The site on this CBS domain-containing protein from Nitrospirota posed a mixed chemical problem: a binder had to cover a helical surface rich in leucine and methionine while accommodating the acidic and basic side chains around it. Variants of a 65-residue minibinder were each compared with the template, the best design up to that point. All structures and all changes in binding were computed, and none was checked by experiment.

Target sequence: MRQTEFFLKACDPKTLTVGQLMQDAVARCSSRTDASTIAHMMTHRNFGSLPVVEEDGTLVGIVTEYDLLQAMLDGRDLRKVTAAEIMSAHPVTVTEDQTLHQVADLFQDRYLTRVPVVRNNKLVGILARRDLLYGYMKASQYWS

Starting binder sequence: SLGIILNPPEIEATRRRLTRVLRLAIRRLHARQEAFGGEDERRKIRAFQESFAEAIWLYAVLMDQ

Computed backbone of the complex, before any changes:
């Protein structure tokens, strides 16, 4: 369920935050999760990326569809390679309190379509480019 | 196990197909990321998903041999 629909009815669109737009029910994996499990999750859940967290929720990376495709092209055995071995470590992140304006420029990079949201280095959500567009659309309707 | 047994020519044909589908999926991934909105974007999303799922399937079949 998307939190933003509830909040957008009451909020000034110029102050919309990442926390209001983000998806907070986020599938995730551990650094030790094998790539074949990740591939299964991506095909069955239709995810474009999967945050990698430690047991305490600390975000340590992100695995993308590209990472899986490249591993297969490289001849890796997906049953034996782990999230830690194929992930992008140190992903670009945002925080709940940042506003739409503060983060919009991050999505100018055509490869940055989903960004993890962190609070005290813990994964709390994910913000997709589509969530920004949805927020702009609903806010526009409110102001126009 | 998937229960699919291939003979050597079939294994080779499947390996060649996997390579083609992987390359196609990467092209479609890039095309999807450049698309903005509308039916064109939805078509590109579906095209990518089809090739991604096919690549995963072919890969699983080969690893089961």
């Amino acid at each position: 369920m998307r939190q933003t629909e509830f909040f957008l009815k009451a909020c000034d669109p110029k102050t919309l935050t990442v926390g209001q737009l983000m998806q907070d029910a986020v599938a995730r994996c551990s650094s030790r999760t094998d790539a074949s499990t990740i591939a299964h999750m991506m095909t069955h859940r239709n995810f474009g990326s999967l945050p990698v967290v430690e047991e305490d929720g600390t975000l340590v990376g992100i695995v993308t569809e590209y990472d899986l495709l490249q591993a297969m092209l490289d001849g890796r055995d997906l049953r034996k390679v782990t999230a830690a071995e194929i992930m992008s470590a140190h992903p670009v992140t945002v925080t709940e309190d940042q506003t739409l304006h503060q983060v919009a420029d991050l999505f100018q990079d055509r490869y940055l379509t989903r960004v993890p949201v962190v609070r005290n280095n813990k994964l709390v959500g994910i913000l997709a480019r589509r969530d920004l567009l949805y927020g702009y659309m609903k806010a526009s309707q409110y102001w126009s | 196990s998937l229960g699919i047994i291939l003979n050597p020519p079939e294994i080779e044909a499947t390996r060649r197909r996997l390579t083609r589908v992987l390359r196609l999926a990467i092209r479609r991934l890039h095309a999807r990321q450049e698309a903005f909105g509308g039916e064109d974007e939805r078509r590109k999303i579906r095209a990518f998903q089809e090739s991604f799922a096919e690549a995963i399937w072919l890969y699983a079949v080969l690893m089961d041999q």

In trial 1, L22F+R32K+Q33V was predicted to destabilize the complex severely. In the template's first helix, Leu22 lay against target Leu69, Met72 and Leu73, Arg32 formed a salt bridge with target Glu65, and Gln33 rested on target Tyr111. The variant could not be placed reliably, so the cause remained open.

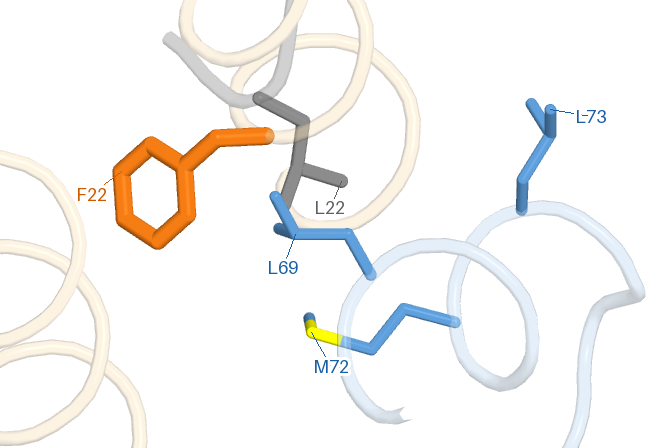
L22F is shown beside target Leu69, Met72 and Leu73, with the old side chain gray, the new one orange and target residues blue. Dashes in these pictures mark polar contacts in a single prediction; the text counts only contacts that most of the models share.

Trial 2, I26Q+I56Y, was predicted to weaken binding greatly. Binder residue 26 shifted from target Leu69 to Leu73. In the second helix, Tyr56 replaced a loosely engaged isoleucine, meeting target Ala39 and hydrogen-bonding to the Ser36 backbone. Binder Leu22, Gln49 and Met63 lost contacts, suggesting that the bulky ring or the polar glutamine had unsettled the fit.

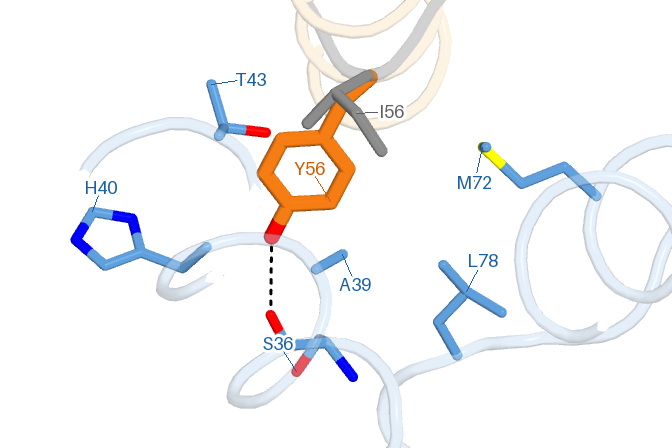
I56Y is shown near target Ser36, Ala39, Thr43 and Met72.

A55F+Y59T, in trial 3, was predicted to destabilize the complex sharply. Binder Ala55 had grazed target Met72, while Tyr59 had covered target Met72 and Leu78 and hydrogen-bonded to the backbone of Arg76 and Leu78. No dependable model emerged, but crowding at position 55 or lost reach at 59 was plausible.

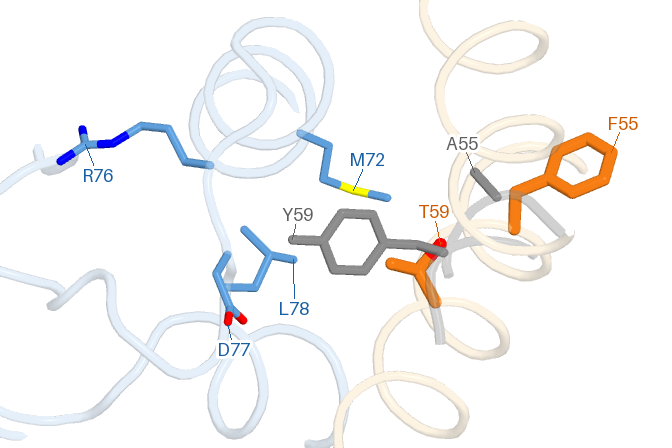
A55F and Y59T are shown with target Met72, Arg76, Asp77 and Leu78.

In trial 4, Q49S+A55R gave much weaker predicted binding. Although the variant's placement was uncertain, serine may have been too short to keep the hydrogen bond from binder Gln49 to target Asn46, and arginine may have been too large for Ala55's position near target Met72.

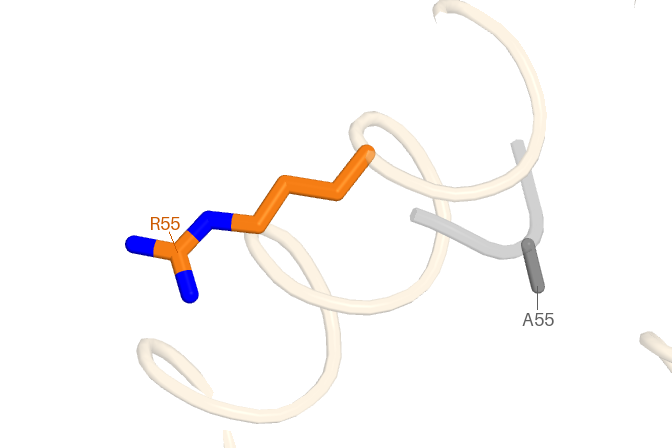
A55R is shown with the variant superimposed on the template's pose.

Trial 5, L22A+F36T+Y59T, was predicted to destabilize the complex heavily. It shortened two binder side chains that had touched target Met72, along with loop residue Phe36, which had no lasting target contact. Without a reliable structure, their effects could not be traced.

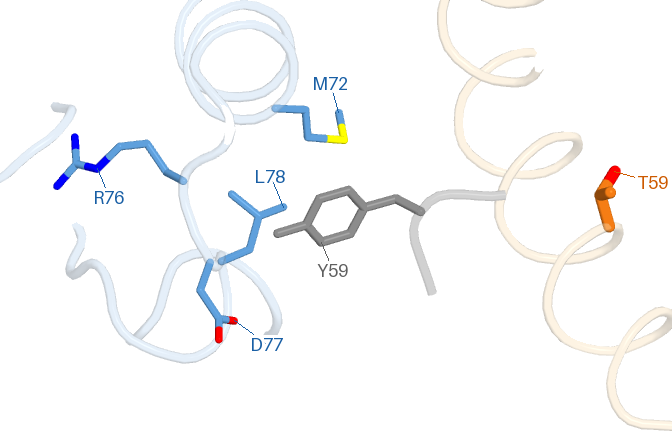
Y59T is overlaid on the template's pose near target Met72 and Leu78.

For I26M+F48R, in trial 6, predicted binding was essentially unchanged, and the template was retained. Binder Met26 kept isoleucine's contact with target Leu69 and added Tyr66 and Gln70. Binder Arg48 traded phenylalanine's packing against target Glu65 and Leu69 for a salt bridge to Glu65, while binder Arg32 lost its own. Gains and losses apparently balanced.

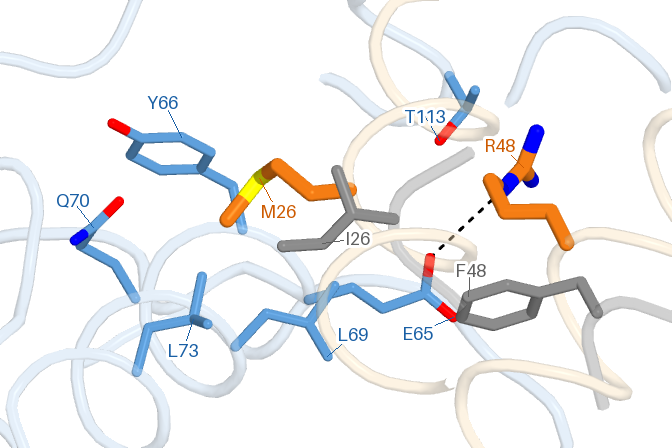
I26M and F48R are shown with target Glu65, Tyr66, Leu69 and Gln70.

Trial 7, L22A+E34W, left predicted stability about level and was not carried forward. Binder Ala22 retained only target Leu73 among leucine's partners, while Trp34, replacing a glutamate that had brushed target Arg110, leaned on target Tyr111. Binder Arg23 also reached target Leu73. A large side chain at 22 thus seemed dispensable, at least with these compensations.

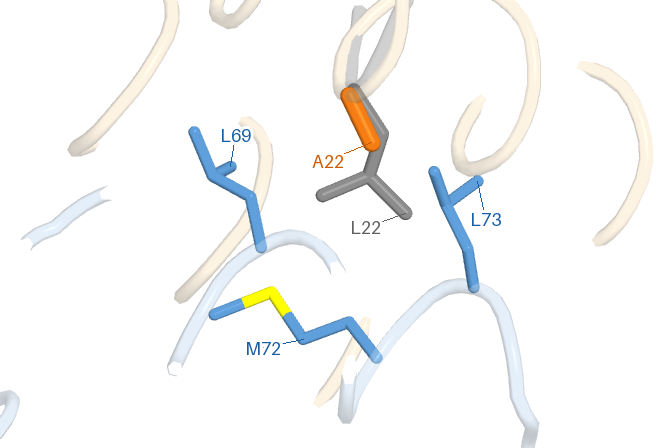
L22A is shown facing target Leu69, Met72 and Leu73.

In trial 8, L22F+L29H+Q33H was predicted to weaken binding drastically. The histidines replaced binder residues that had rested on target Tyr66 and Tyr111, and no trustworthy arrangement resulted. Added polarity at 29 or excess bulk at 22 could have contributed.

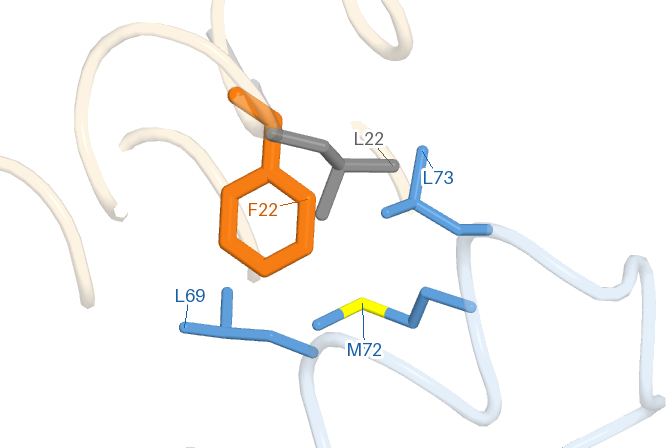
L22F is overlaid on the template's pose beside target Leu69, Met72 and Leu73.

Trial 9, F36L+Y59Q, was predicted to destabilize the complex greatly. The new contacts could not be established. Of the two binder residues, only Tyr59 had steadily engaged the target, making its replacement the likelier cause in this template.

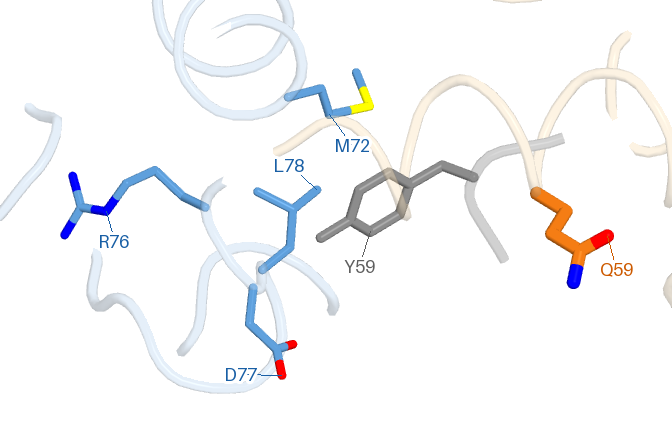
Y59Q is overlaid on the template's pose near target Met72, Arg76 and Leu78.

With F52Q+I56L+Y59N, in trial 10, predicted binding fell steeply. Binder Phe52 had sat centrally among target Met42, Thr43, Glu65 and Leu69, where a polar amide would probably substitute poorly for a ring. The accompanying replacements and an unresolved binding mode prevented firm attribution.

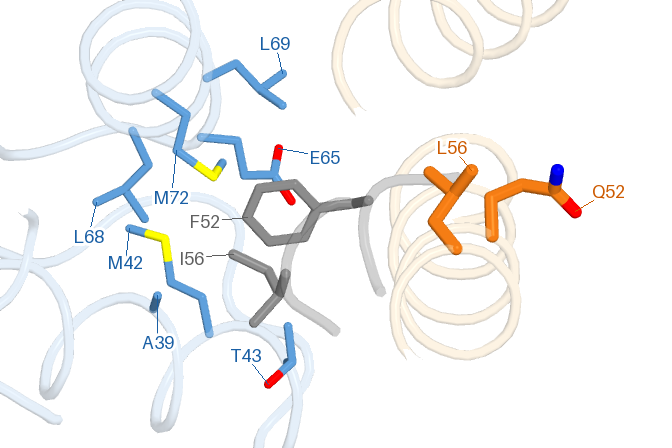
F52Q and I56L are overlaid on the template's pose near target Ala39, Met42, Thr43 and Leu69.

In trial 11, F52A+M63Y was predicted to weaken binding. Binder Ala52 kept none of the ring's steady contacts. Binder Tyr63 preserved methionine's packing against target Asp77 and added a hydrogen bond to the Gly75 backbone, but this peripheral gain apparently did not repay the central loss.

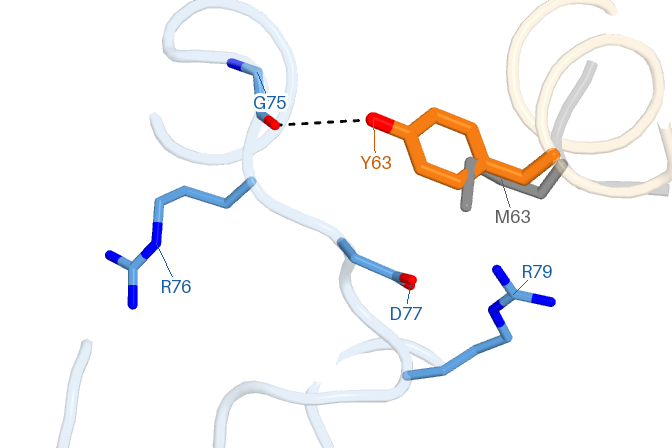
M63Y is shown with target Gly75, Arg76, Asp77 and Arg79.

Trial 12, R23E+R32K, was predicted to destabilize the complex. Binder Glu23 lost only arginine's faint contact with target Leu73, and binder Lys32 maintained the salt bridge to target Glu65. These contacts did not explain the decline.

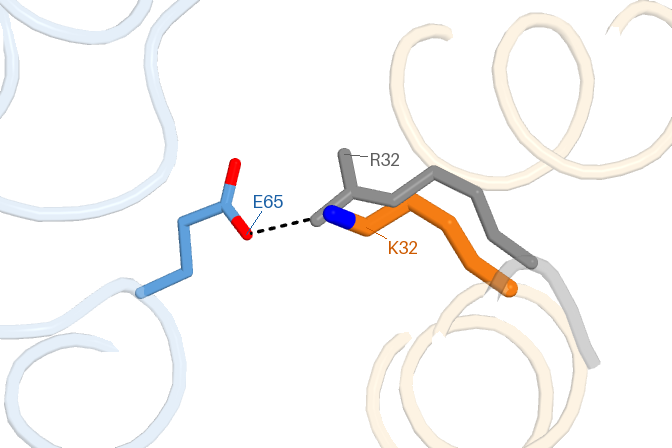
R32K is shown beside target Glu65.

Q49N+M63D, in trial 13, was predicted to weaken binding severely. The variant had no well-defined position on the target. Binder Asn49 may have fallen short of glutamine's partner, target Asn46, and binder Asp63 may have repelled target Asp77, against which the neutral methionine had lain.

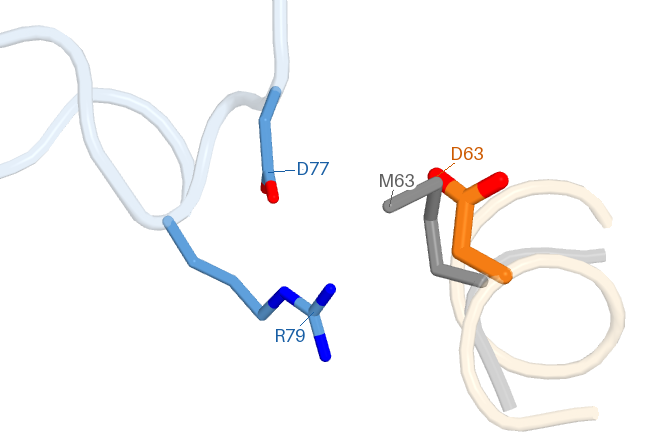
M63D is overlaid on the template's pose near target Asp77 and Arg79.

In trial 14, R23F+Q33T+I56Q was predicted to destabilize the complex strongly. Two marginal binder positions gained contacts, Phe23 with target Leu73 and Gln56 through a hydrogen bond to target Thr43. However, binder residue 33 left target Tyr111, and binder Tyr59 lost its bond to the target Leu78 backbone. Those losses, or the cost of stripping water from Gln56, may have dominated.

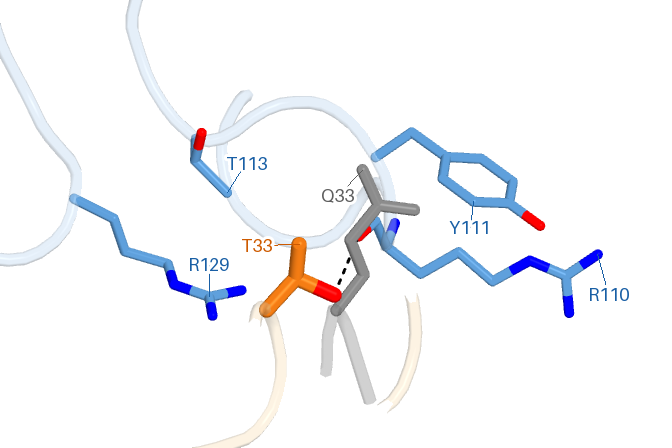
Q33T is shown among target Arg110, Tyr111, Thr113 and Arg129.

Trial 15, E34R+I45E+F48L, was predicted to stabilize the complex, and this variant became the template. Binder Arg34, unlike the nearly detached glutamate, lay against target Tyr111 and hydrogen-bonded to it. Binder Arg32 gained contact with target Thr113 and a backbone hydrogen bond to target Arg129, which also paired with binder Glu41. These gains seemingly outweighed two liabilities: binder Leu48 lost most of phenylalanine's packing, and Glu45, replacing an isoleucine that had skimmed target Arg130, brought its negative charge near target Glu65.

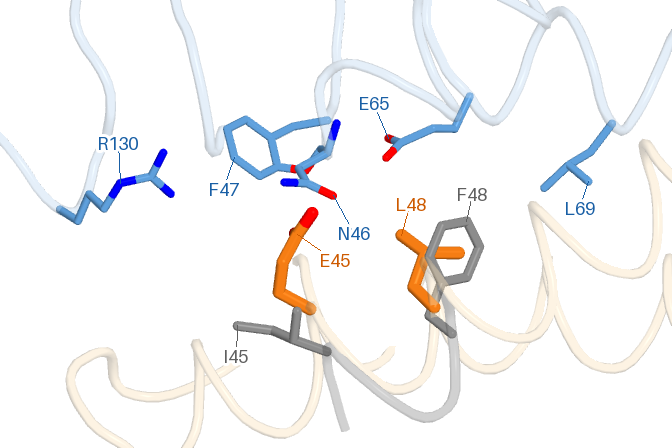
F48L and I45E are shown with target Asn46, Glu65, Leu69 and Arg130.

In trial 16, R32Y+I56V was predicted to strengthen binding, and both replacements were kept. Binder Tyr32 gave up the salt bridge to target Glu65 but retained the contacts with target Thr113 and Arg129. The smaller Val56 stayed against target Ala39 and Thr43 while releasing Met72. Binder Glu45 now paired with target Arg130 and no longer crowded Glu65, an exchange of repulsion for attraction that may explain the gain.

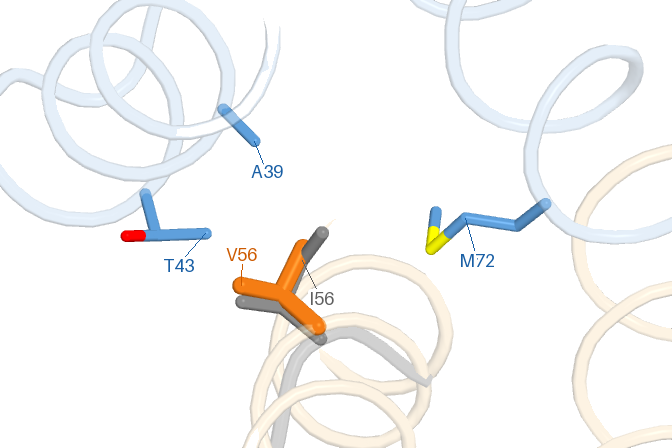
I56V is shown with target Ala39, Thr43 and Met72.

Trial 17, L22A+Y59N, was predicted to stabilize the complex further and was adopted. Binder Ala22 held only target Leu73, losing Leu69 and Met72. Binder Asn59 still touched target Met72 and Leu78 but lacked tyrosine's bond to the Arg76 backbone. Meanwhile, binder Thr19 and Arg23 reached target Leu73, and binder Ile26 reached target Tyr66, suggesting that smaller side chains let the first helix settle closer. Both replacements had appeared in poorly ranked variants, so the surrounding sequence probably mattered.

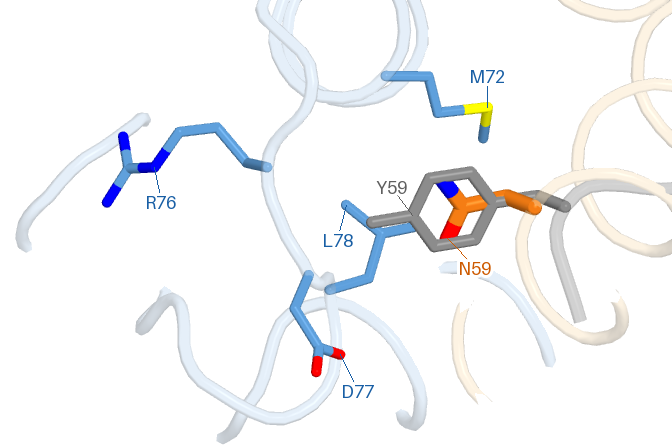
Y59N is shown with target Met72, Arg76, Asp77 and Leu78.

The best design overall combined L22A+R32Y+E34R+I45E+F48L+I56V+Y59N and was predicted to bind far more strongly than the starting binder.

Final binder sequence: SLGIILNPPEIEATRRRLTRVARLAIRRLHAYQRAFGGEDERRKERALQESFAEAVWLNAVLMDQ

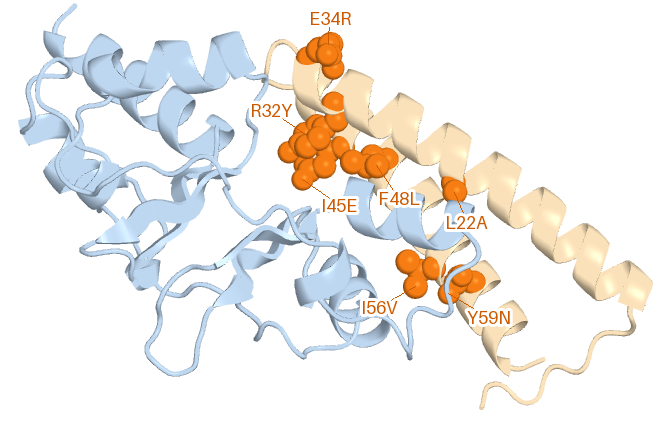
The final complex is shown with the target pale blue, the binder pale orange and side chains that differ from the start as orange spheres.

Because every trial combined replacements, the preferences at individual positions remained inferences. The predictions favored a nonpolar center, with binder Phe52 against target Met42, Thr43, Leu68 and Leu69, a compact valine at binder position 56, and binder Ala25, Ile26 and Leu29 over target Tyr66 and Leu69. Around it they favored acidic binder residues facing target arginines: Glu41 with Arg129 and Arg130, Glu45 with Arg130, and Asp64 with Arg79. Binder Tyr32 and Arg34 covered target Thr113 and Tyr111, and in that setting alanine at 22 and asparagine at 59 sufficed. The predictions disfavored combinations that removed binder Phe52, replaced Gln33 or Gln49, enlarged Ala55, or placed phenylalanine at 22, tyrosine or glutamine at 56, or an acid at 63 beside target Asp77.